Designing a nanobody against a polyhydroxyalkanoic acid system protein

Target, a polyhydroxyalkanoic acid system protein from Acidobacteriota: MRGATGTGPVVGLRRMSTLTIEVPTIKGMDDLRETLDAALHEEFPGGMLKWRWEGDVIELWGPGAKGRILREEGQLVGRADLGPPASLMRPVIEKKMTRVLQKVAV

Starting nanobody, numbered sequentially along the chain: QVQLQESGGGLVQTGGSLRLSCKASGRTSSIYGMAWSRQAPGKQREFVASIIWGNGITYYSGSVKGRFTVSRDNAKETVYLQMNDLKPEDSAVYYCAAATRVLVGGRPRLKLYWGRGTQVTVSS

Co-folded model of the target and the binder:
């Protein structure tokens, strides 16, 4: 069944795309709360991304996207699972979220 | 590489003032921002204050807001921490940090460098 252009069978389950961003920070989550909200509003102004603080973790969601921002071992960490339509925008989402985390980490 | 050297620590009475300095050297053109943290014996290191190089915006922890001021030299590469109305709970080793921007595979990343620290002791 393999065509002239194929390399072999793709026997895999194409799942949601996983995104992880890690940025070093000297701040604790209490020191980040106000600036994180502001930075998220600035980078994602259209209302498609929602978020809620759950203790020291931000839960985030949008069309095809679910994620968290938290502090682990001196790092500010963003993790998300991206499915359609968000997975189609992965490079843009990664760039914007990286800017958010880098901006507030200092 | 960025190297950081703190100075200005010492012994001061409650209610007094000190000014800490931190001089950066090495590849300082990559500095995105500088910050102060502190660590008292038996406690975790905690954020004190920071300043962003590009826009001069400052941030403070709640415990020092209104008493401490972070600033930078107009010639750059030096950050100051003016500490007023000092309290015994401000006693700690104060560490300077620099956040630098580097490119890894063409992508911007932050890297932190730390100084060796300077002791501040506030007596009752």
């Amino acid at each position: 069944m393999r065509g002239a252009t194929g390399t072999g069978p793709v026997v895999g389950l194409r799942r949601m795309s996983t995104l992880t961003i890690e940025v070093p920070t000297i701040k604790g989550m209490d020191d980040l709360r106000e600036t994180l909200d502001a930075a998220l509003h600035e980078e994602f102004p259209g209302g498609m991304l929602k978020w809620r603080w759950e203790g020291d973790v931000i839960e985030l969601w949008g069309p095809g996207a679910k994620g968290r921002i938290l502090r682990e071992e001196g790092q500010l960490v963003g993790r998300a699972d991206l499915g359609p339509p968000a997975s189609l925008m992965r490079p843009v989402i990664e760039k914007k979220m990286t800017r958010v985390l880098q901006k507030v980490a200092v | 590489q960025v190297q950081l050297q703190e100075s200005g620590g010492g012994l001061v009475q409650t209610g007094g003032s000190l000014r800490l300095s931190c001089k950066a050297s090495g590849r300082t053109s990559s500095i995105y921002g500088m910050a102060w943290s502190r660590q008292a014996p038996g406690k975790q290191r905690e954020f004190v204050a920071s300043i962003i190089w590009g826009n001069g915006i400052t941030y403070y922890s709640g415990s020092v807001k209104g008493r401490f001021t972070v600033s930078r030299d107009n010639a750059k590469e030096t950050v100051y921490l003016q500490m007023n109305d000092l309290k015994p709970e401000d006693s700690a080793v104060y560490y300077c940090a620099a956040a630098t921007r580097v490119l890894v595979g063409g992508r911007p990343r932050l890297k932190l460098y730390w100084g060796r620290g300077t002791q501040v002791t506030v007596s009752s």

All structures and effects on binding here come from a prediction model, so they are presumably reasonable guesses rather than measurements.

1. The mutant A35→R + Y59→I + P108→T underperforms the starting design in silico, and it docks differently. In CDR1, A35 lies against target I26, whereas the arginine reaches target V106 and sits near the like charge of K27, a plausible source of strain. I59 in CDR2 keeps the tyrosine's contact with target T35 and adds K103. In CDR3, T108 meets target P24 and trades a backbone hydrogen bond to Q102 for one to Q75.

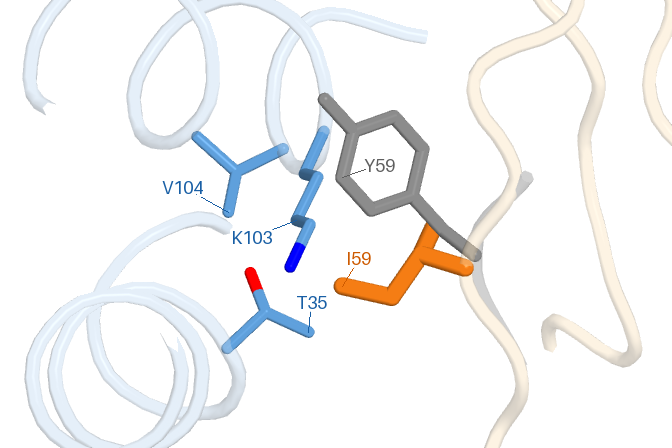
Y59→I near target T35, K103 and V104, with the old binder laid onto the new pose; old side chains are gray, new ones orange and target residues blue. Only one of the repeated predictions is pictured each time, with dashes for its possible hydrogen bonds; the description keeps to bonds found in a majority of the models.

2. With A97→V, the design comes out ahead in the prediction. The alanine, at the base of CDR3, only grazes target I26, while valine rests properly against it. The extra methyl groups probably fill out a hydrophobic seat that the nanobody's framework residues F47 and W114 also line. V97 joins the baseline.

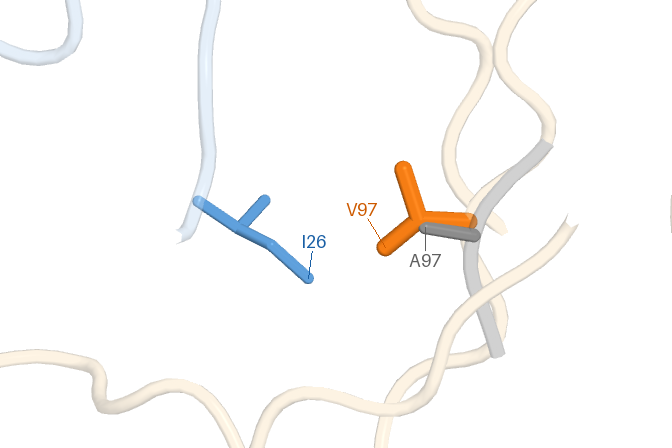
A97→V beside target I26.

3. For G33→R + S50→Q + I52→L, the predicted effect is strongly negative, and no reliable complex emerges. In the baseline, all three positions face the target's last residue, V106: G33 in CDR1 and S50 in CDR2 lightly, I52 more fully. Long side chains at 33 and 50 could crowd that site, though the changes cannot be judged separately.

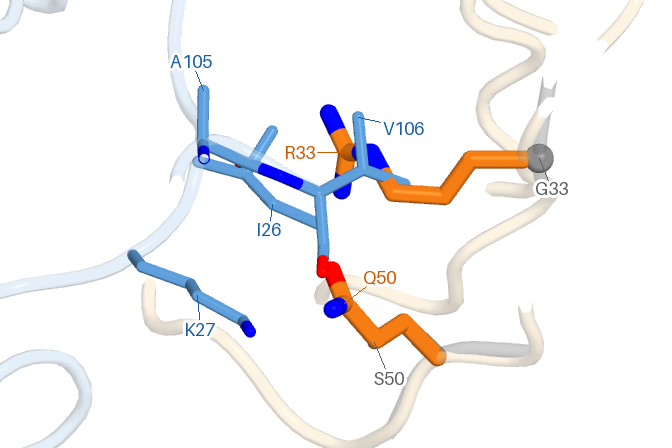
G33→R and S50→Q laid onto the earlier design's pose, with target I26, K27, A105 and V106.

4. Y32→I performs about the same as the baseline in silico. This CDR1 tyrosine leans on target V106, and so does the isoleucine. At this stage, a branched hydrocarbon seems to cover the valine as well as a ring does. The baseline keeps Y32.

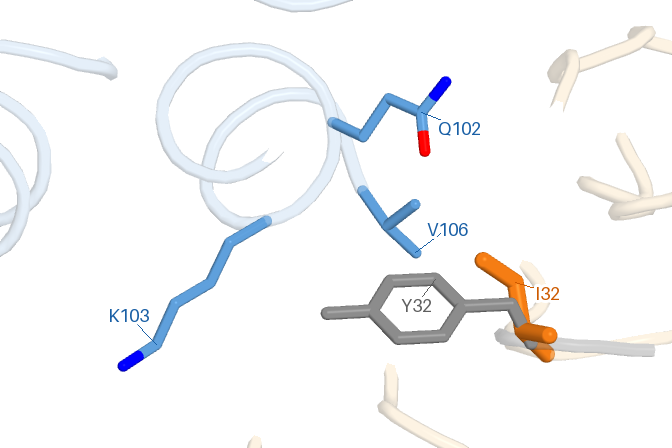
Y32→I with target Q102, K103 and V106.

5. The CDR3 mutant A99→K + R107→K + P108→I comes out far behind in the prediction, without a dependable binding mode. In the baseline, A99 touches target V106, R107 forms a salt bridge with target E94, and the P108 backbone hydrogen-bonds to target Q102. A long, charged lysine may fit the alanine's space poorly, and losing proline may also loosen the loop.

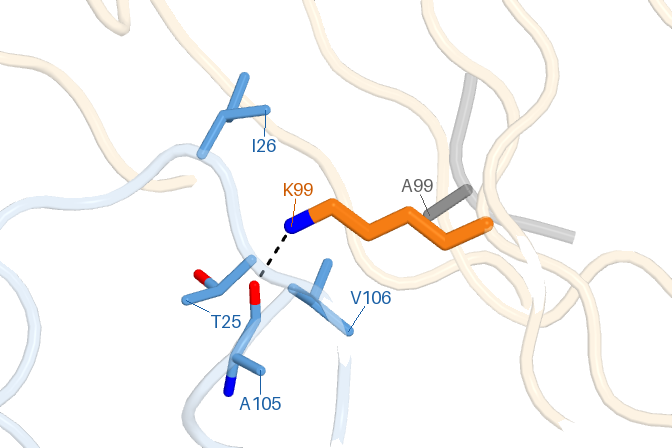
A99→K with target T25, I26, A105 and V106.

6. S50→D + L112→Q underperforms badly in silico, and the model cannot settle on a placement. L112 in CDR3 normally covers target P24 and T25, and glutamine would make that patch more polar. Aspartate at 50 would bring a negative charge near the target's chain end at V106. Either could be costly.

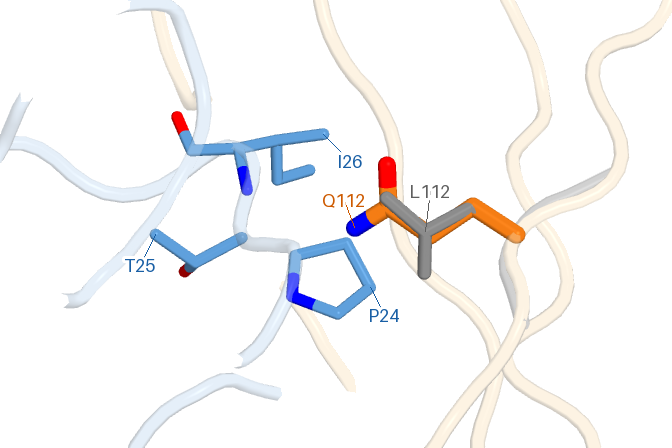
L112→Q laid onto the earlier design's pose, with target P24, T25 and I26.

7. Y32→N + P108→L + L110→V has a large negative predicted effect. L108 retains the backbone hydrogen bond to target Q102, and V110 in CDR3 still meets target V23, P24 and Q102, as the leucine did. The visible loss is at 32, where the small, polar asparagine hardly reaches target V106. That makes it the likeliest cause, though the other changes may contribute.

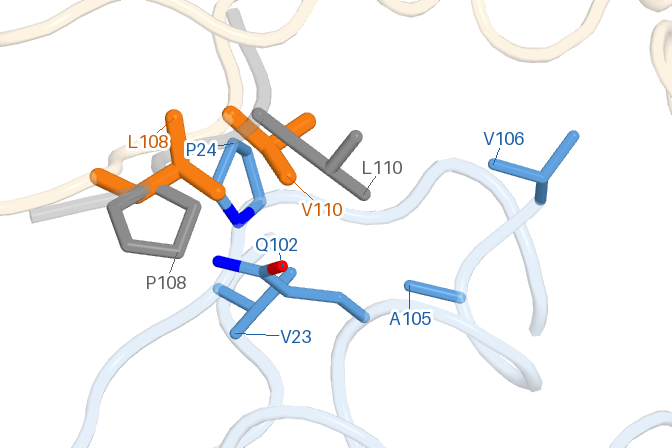
L110→V and P108→L with target V23, P24, Q102, A105 and V106.

8. The mutant Y59→Q + L110→M outperforms the baseline in silico. Where Y59 simply rested on target T35, glutamine hydrogen-bonds to target K27 and E34 and to the backbone of D31. An amide can both donate and accept, which suits this mixed-charge surface. M110 keeps the leucine's partners, target V23, P24 and Q102. The new bonds are the more obvious explanation, but neither change is tested alone, and both go forward.

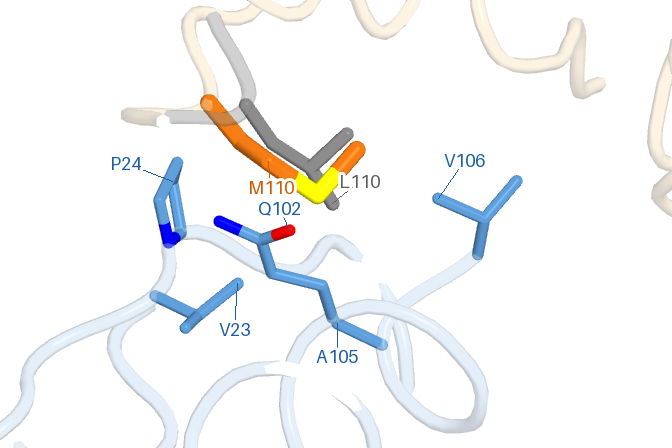
L110→M with target V23, P24, Q102, A105 and V106.

9. N55→D + V97→A + R101→T comes out level in the prediction. In CDR2, N55 has no stable partner, whereas D55 forms a salt bridge with target K103, albeit near the like charge of E42. In CDR3, T101 hydrogen-bonds to target Q102, which the arginine only brushed. Against that, A97 lets go of target I26, and the nanobody's A99, P108 and L112 lose their hold on target V106, Q102 and T25, respectively. Gains and losses may cancel, and the baseline stands.

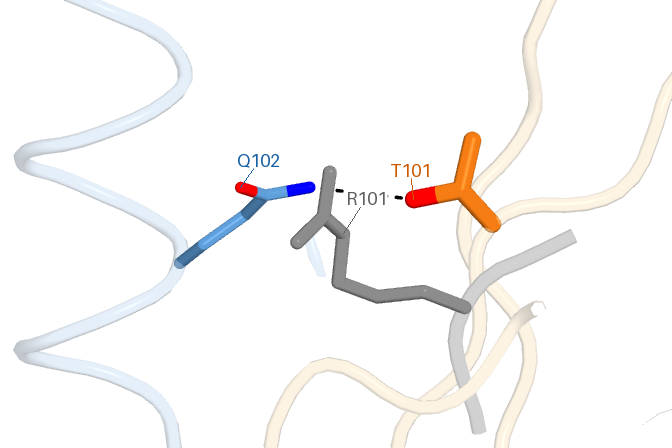
R101→T beside target Q102.

10. The predicted effect of S50→K + R101→L + L112→V is severely negative, leaving no trustworthy docking arrangement. In the current baseline, S50 hydrogen-bonds to the backbone of target V106, and a lysine is probably too long to take its place. Valine at 112 would have less reach toward target P24 and T25, while R101 has only a marginal contact with target Q102 to lose.

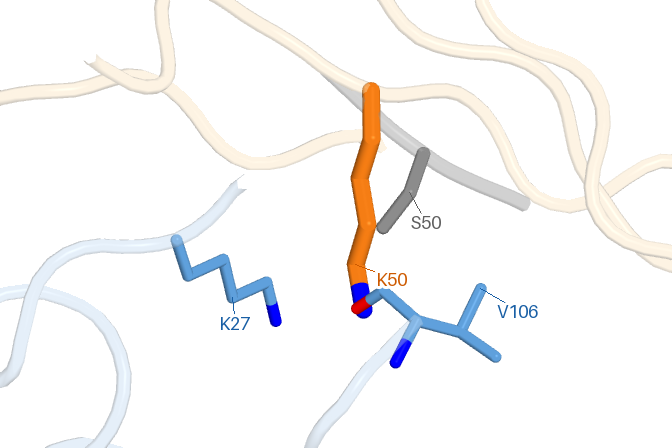
S50→K with target K27 and V106.

11. G33→S + I52→W + R107→K falls well behind the baseline in the prediction. S33 presses on target V106, which glycine only skims, and W52 leaves that valine for target K103, touching it and hydrogen-bonding to its backbone. K107 loses the arginine's faint contact with target E94. Elsewhere, the nanobody's Y32, V97 and L112 part from target V106, I26 and T25, respectively. Added bulk around V106 may be levering the rest of the interface away.

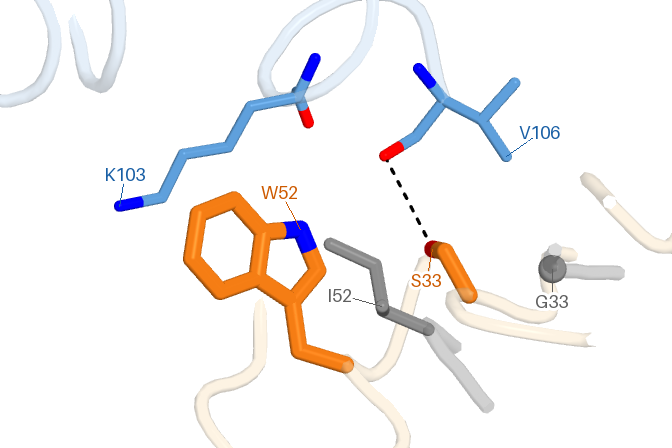
I52→W and G33→S with target K103 and V106.

12. For N55→D + I57→L + R101→T, the predicted effect is positive. As in mutant 9, D55 pairs with target K103 and T101 hydrogen-bonds to target Q102, while Y32 gains Q102 and I52 gains K103 as partners. In exchange, A99 releases target V106, and P108 and M110 release Q102. Neither residue at 57, in CDR2, engages the target steadily. Keeping V97 probably explains the difference from mutant 9, although an indirect effect of L57 remains possible. All three changes enter the baseline.

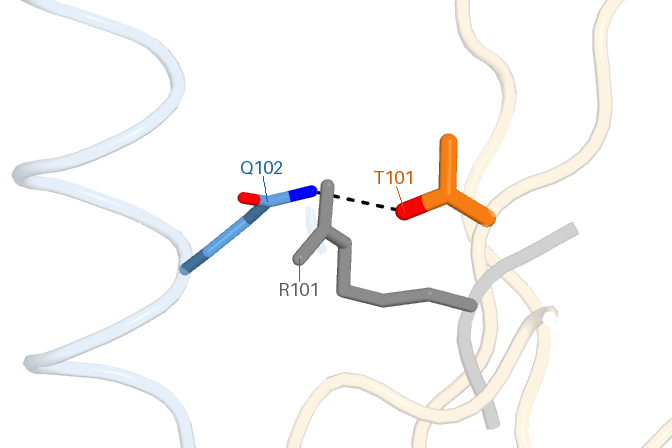
R101→T next to target Q102.

13. I52→D + V97→T underperforms by a wide margin in silico, yielding no credible complex. In the baseline, I52 lies against target K103 and V106, and V97 against target I26. Threonine has valine's shape but swaps a methyl for a hydroxyl, and aspartate puts a charge beside V106. Burying polar groups at these hydrophobic contacts is the likely problem, even with K103 nearby.

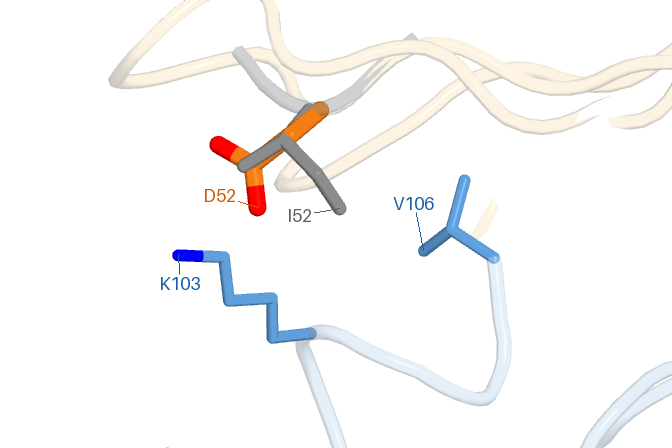
I52→D with target K103 and V106.

14. On its own, Y32→H comes out far behind in the prediction. The tyrosine now spans target Q102 and V106, and the smaller, more polar histidine makes only glancing contact with them. I52 also loses target K103, and T101 its hydrogen bond to target Q102. A99 and M110 pick up contacts around V106, apparently without compensating. Aromatic character alone does not seem sufficient at 32.

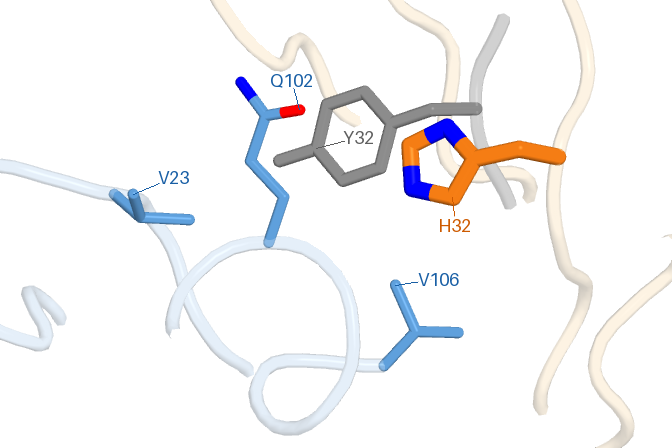
Y32→H with target V23, Q102 and V106.

15. G33→Y has a sharply negative predicted effect, and the nanobody finds no convincing position on the target. The glycine sits at the edge of target V106, and its value may lie in the room it leaves, or in its backbone flexibility. This single change supports the suspicion raised by the arginine and serine in mutants 3 and 11.

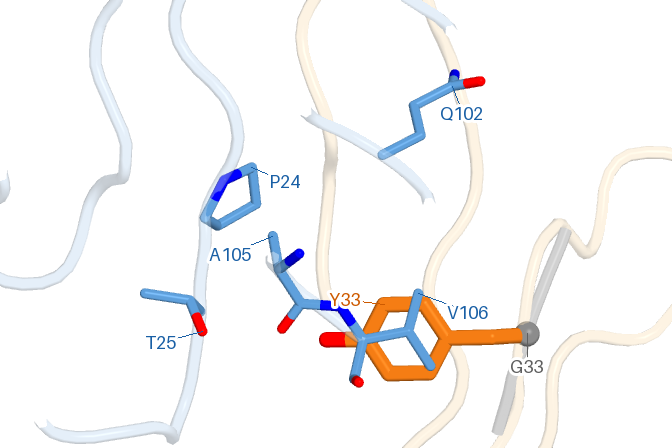
G33→Y laid onto the earlier design's pose, with target P24, T25, Q102, A105 and V106.

16. The mutant Y32→F underperforms in silico, though less than the histidine does. Phenylalanine still covers target Q102 and V106. Nearby, M110 shifts from target V23 toward Q102 and A105, and A99 regains target V106. The tyrosine hydroxyl has no evident hydrogen bond to the target, so the contacts do not clearly explain its advantage.

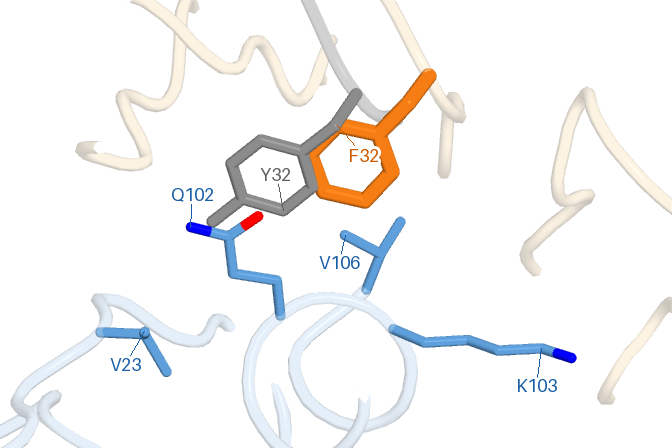
Y32→F with target V23, Q102, K103 and V106.

17. With M34→L, the predicted effect is neutral. Both side chains at this CDR1 position are only marginally in contact with target V106. Residue 34 usually points into a nanobody's core, where one hydrophobic side chain can plausibly replace another. M34 stays.

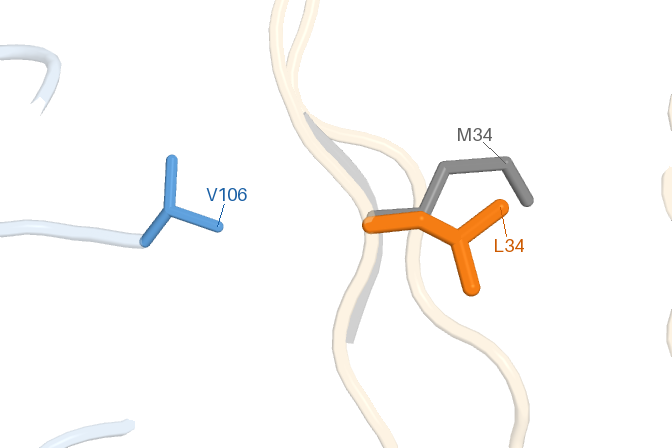
M34→L near target V106.

18. Y32→M + P108→L comes out behind in the prediction. Methionine keeps the tyrosine's contacts with target Q102 and V106, and L108 makes a backbone hydrogen bond to Q102 that the proline no longer does. A99 and M110 gain contact with target V106, and M110 with Q102 too, but T101 loses its bond to Q102. The shift resembles that in mutant 14, hinting that Y32 helps hold this region in register, although L108 may share responsibility.

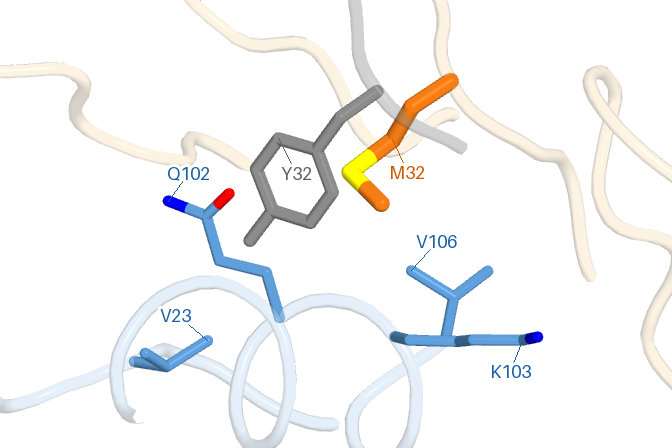
Y32→M with target V23, Q102, K103 and V106.

19. S50→Q + D55→S + V97→A underperforms heavily in silico, with no well-defined complex. It replaces the serine that hydrogen-bonds to the backbone of target V106, removes the charge that pairs with target K103, and shortens the side chain facing target I26. Every mutant that alters S50 fares this poorly, but always alongside other changes, so its importance remains an inference.

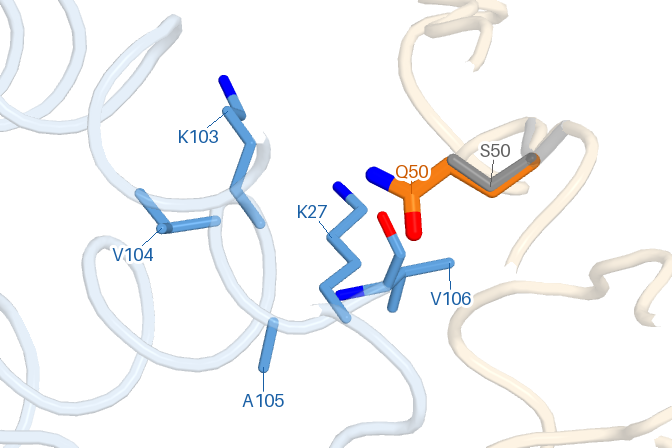
S50→Q laid onto the earlier design's pose, with target K27, K103, V104, A105 and V106.

The best design is mutant 12, which carries N55→D + I57→L + Y59→Q + A97→V + R101→T + L110→M. It far outperforms the starting nanobody in silico, and its interface is modelled with confidence.

Final sequence: QVQLQESGGGLVQTGGSLRLSCKASGRTSSIYGMAWSRQAPGKQREFVASIIWGDGLTQYSGSVKGRFTVSRDNAKETVYLQMNDLKPEDSAVYYCVAATTVLVGGRPRMKLYWGRGTQVTVSS

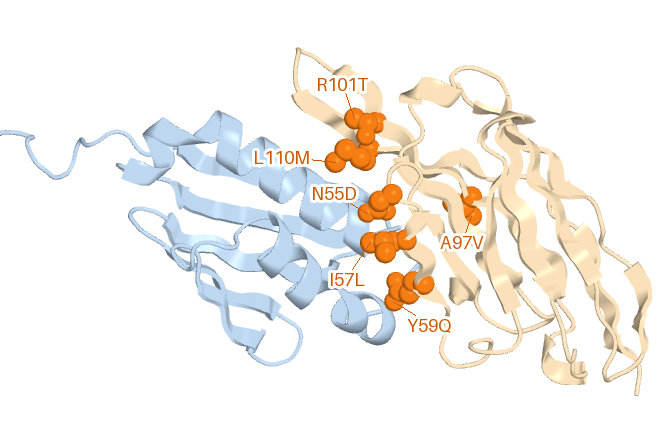
The whole final complex, with the target pale blue, the nanobody pale orange and the side chains that differ from the start as orange spheres.

The predictions favor a binder that holds two hydrophobic sites on this target. The first runs from target V23 to I26. Here the nanobody's F47, V97 and W114 surround I26, with valine preferred to alanine at 97, while M110 and L112 cover V23, P24 and T25. The second is target V106, which appears to need a close fit: tyrosine at 32, isoleucine at 52, a small hydrogen-bonding serine at 50, and no side chain at 33.

Around these sites, the predictions favor matched polar partners. The nanobody's Q59 bonds to target K27, D31 and E34, its framework K65 pairs with E34, D55 pairs with target K103, and T101 bonds to target Q102. The changes at 55, 59 and 101 arrive in combinations, so their individual worth is uncertain. What the modelled results argue against is bulk at 33 or 50, a smaller polar residue at 32, and polar or charged replacements at the hydrophobic positions 52, 97 and 112.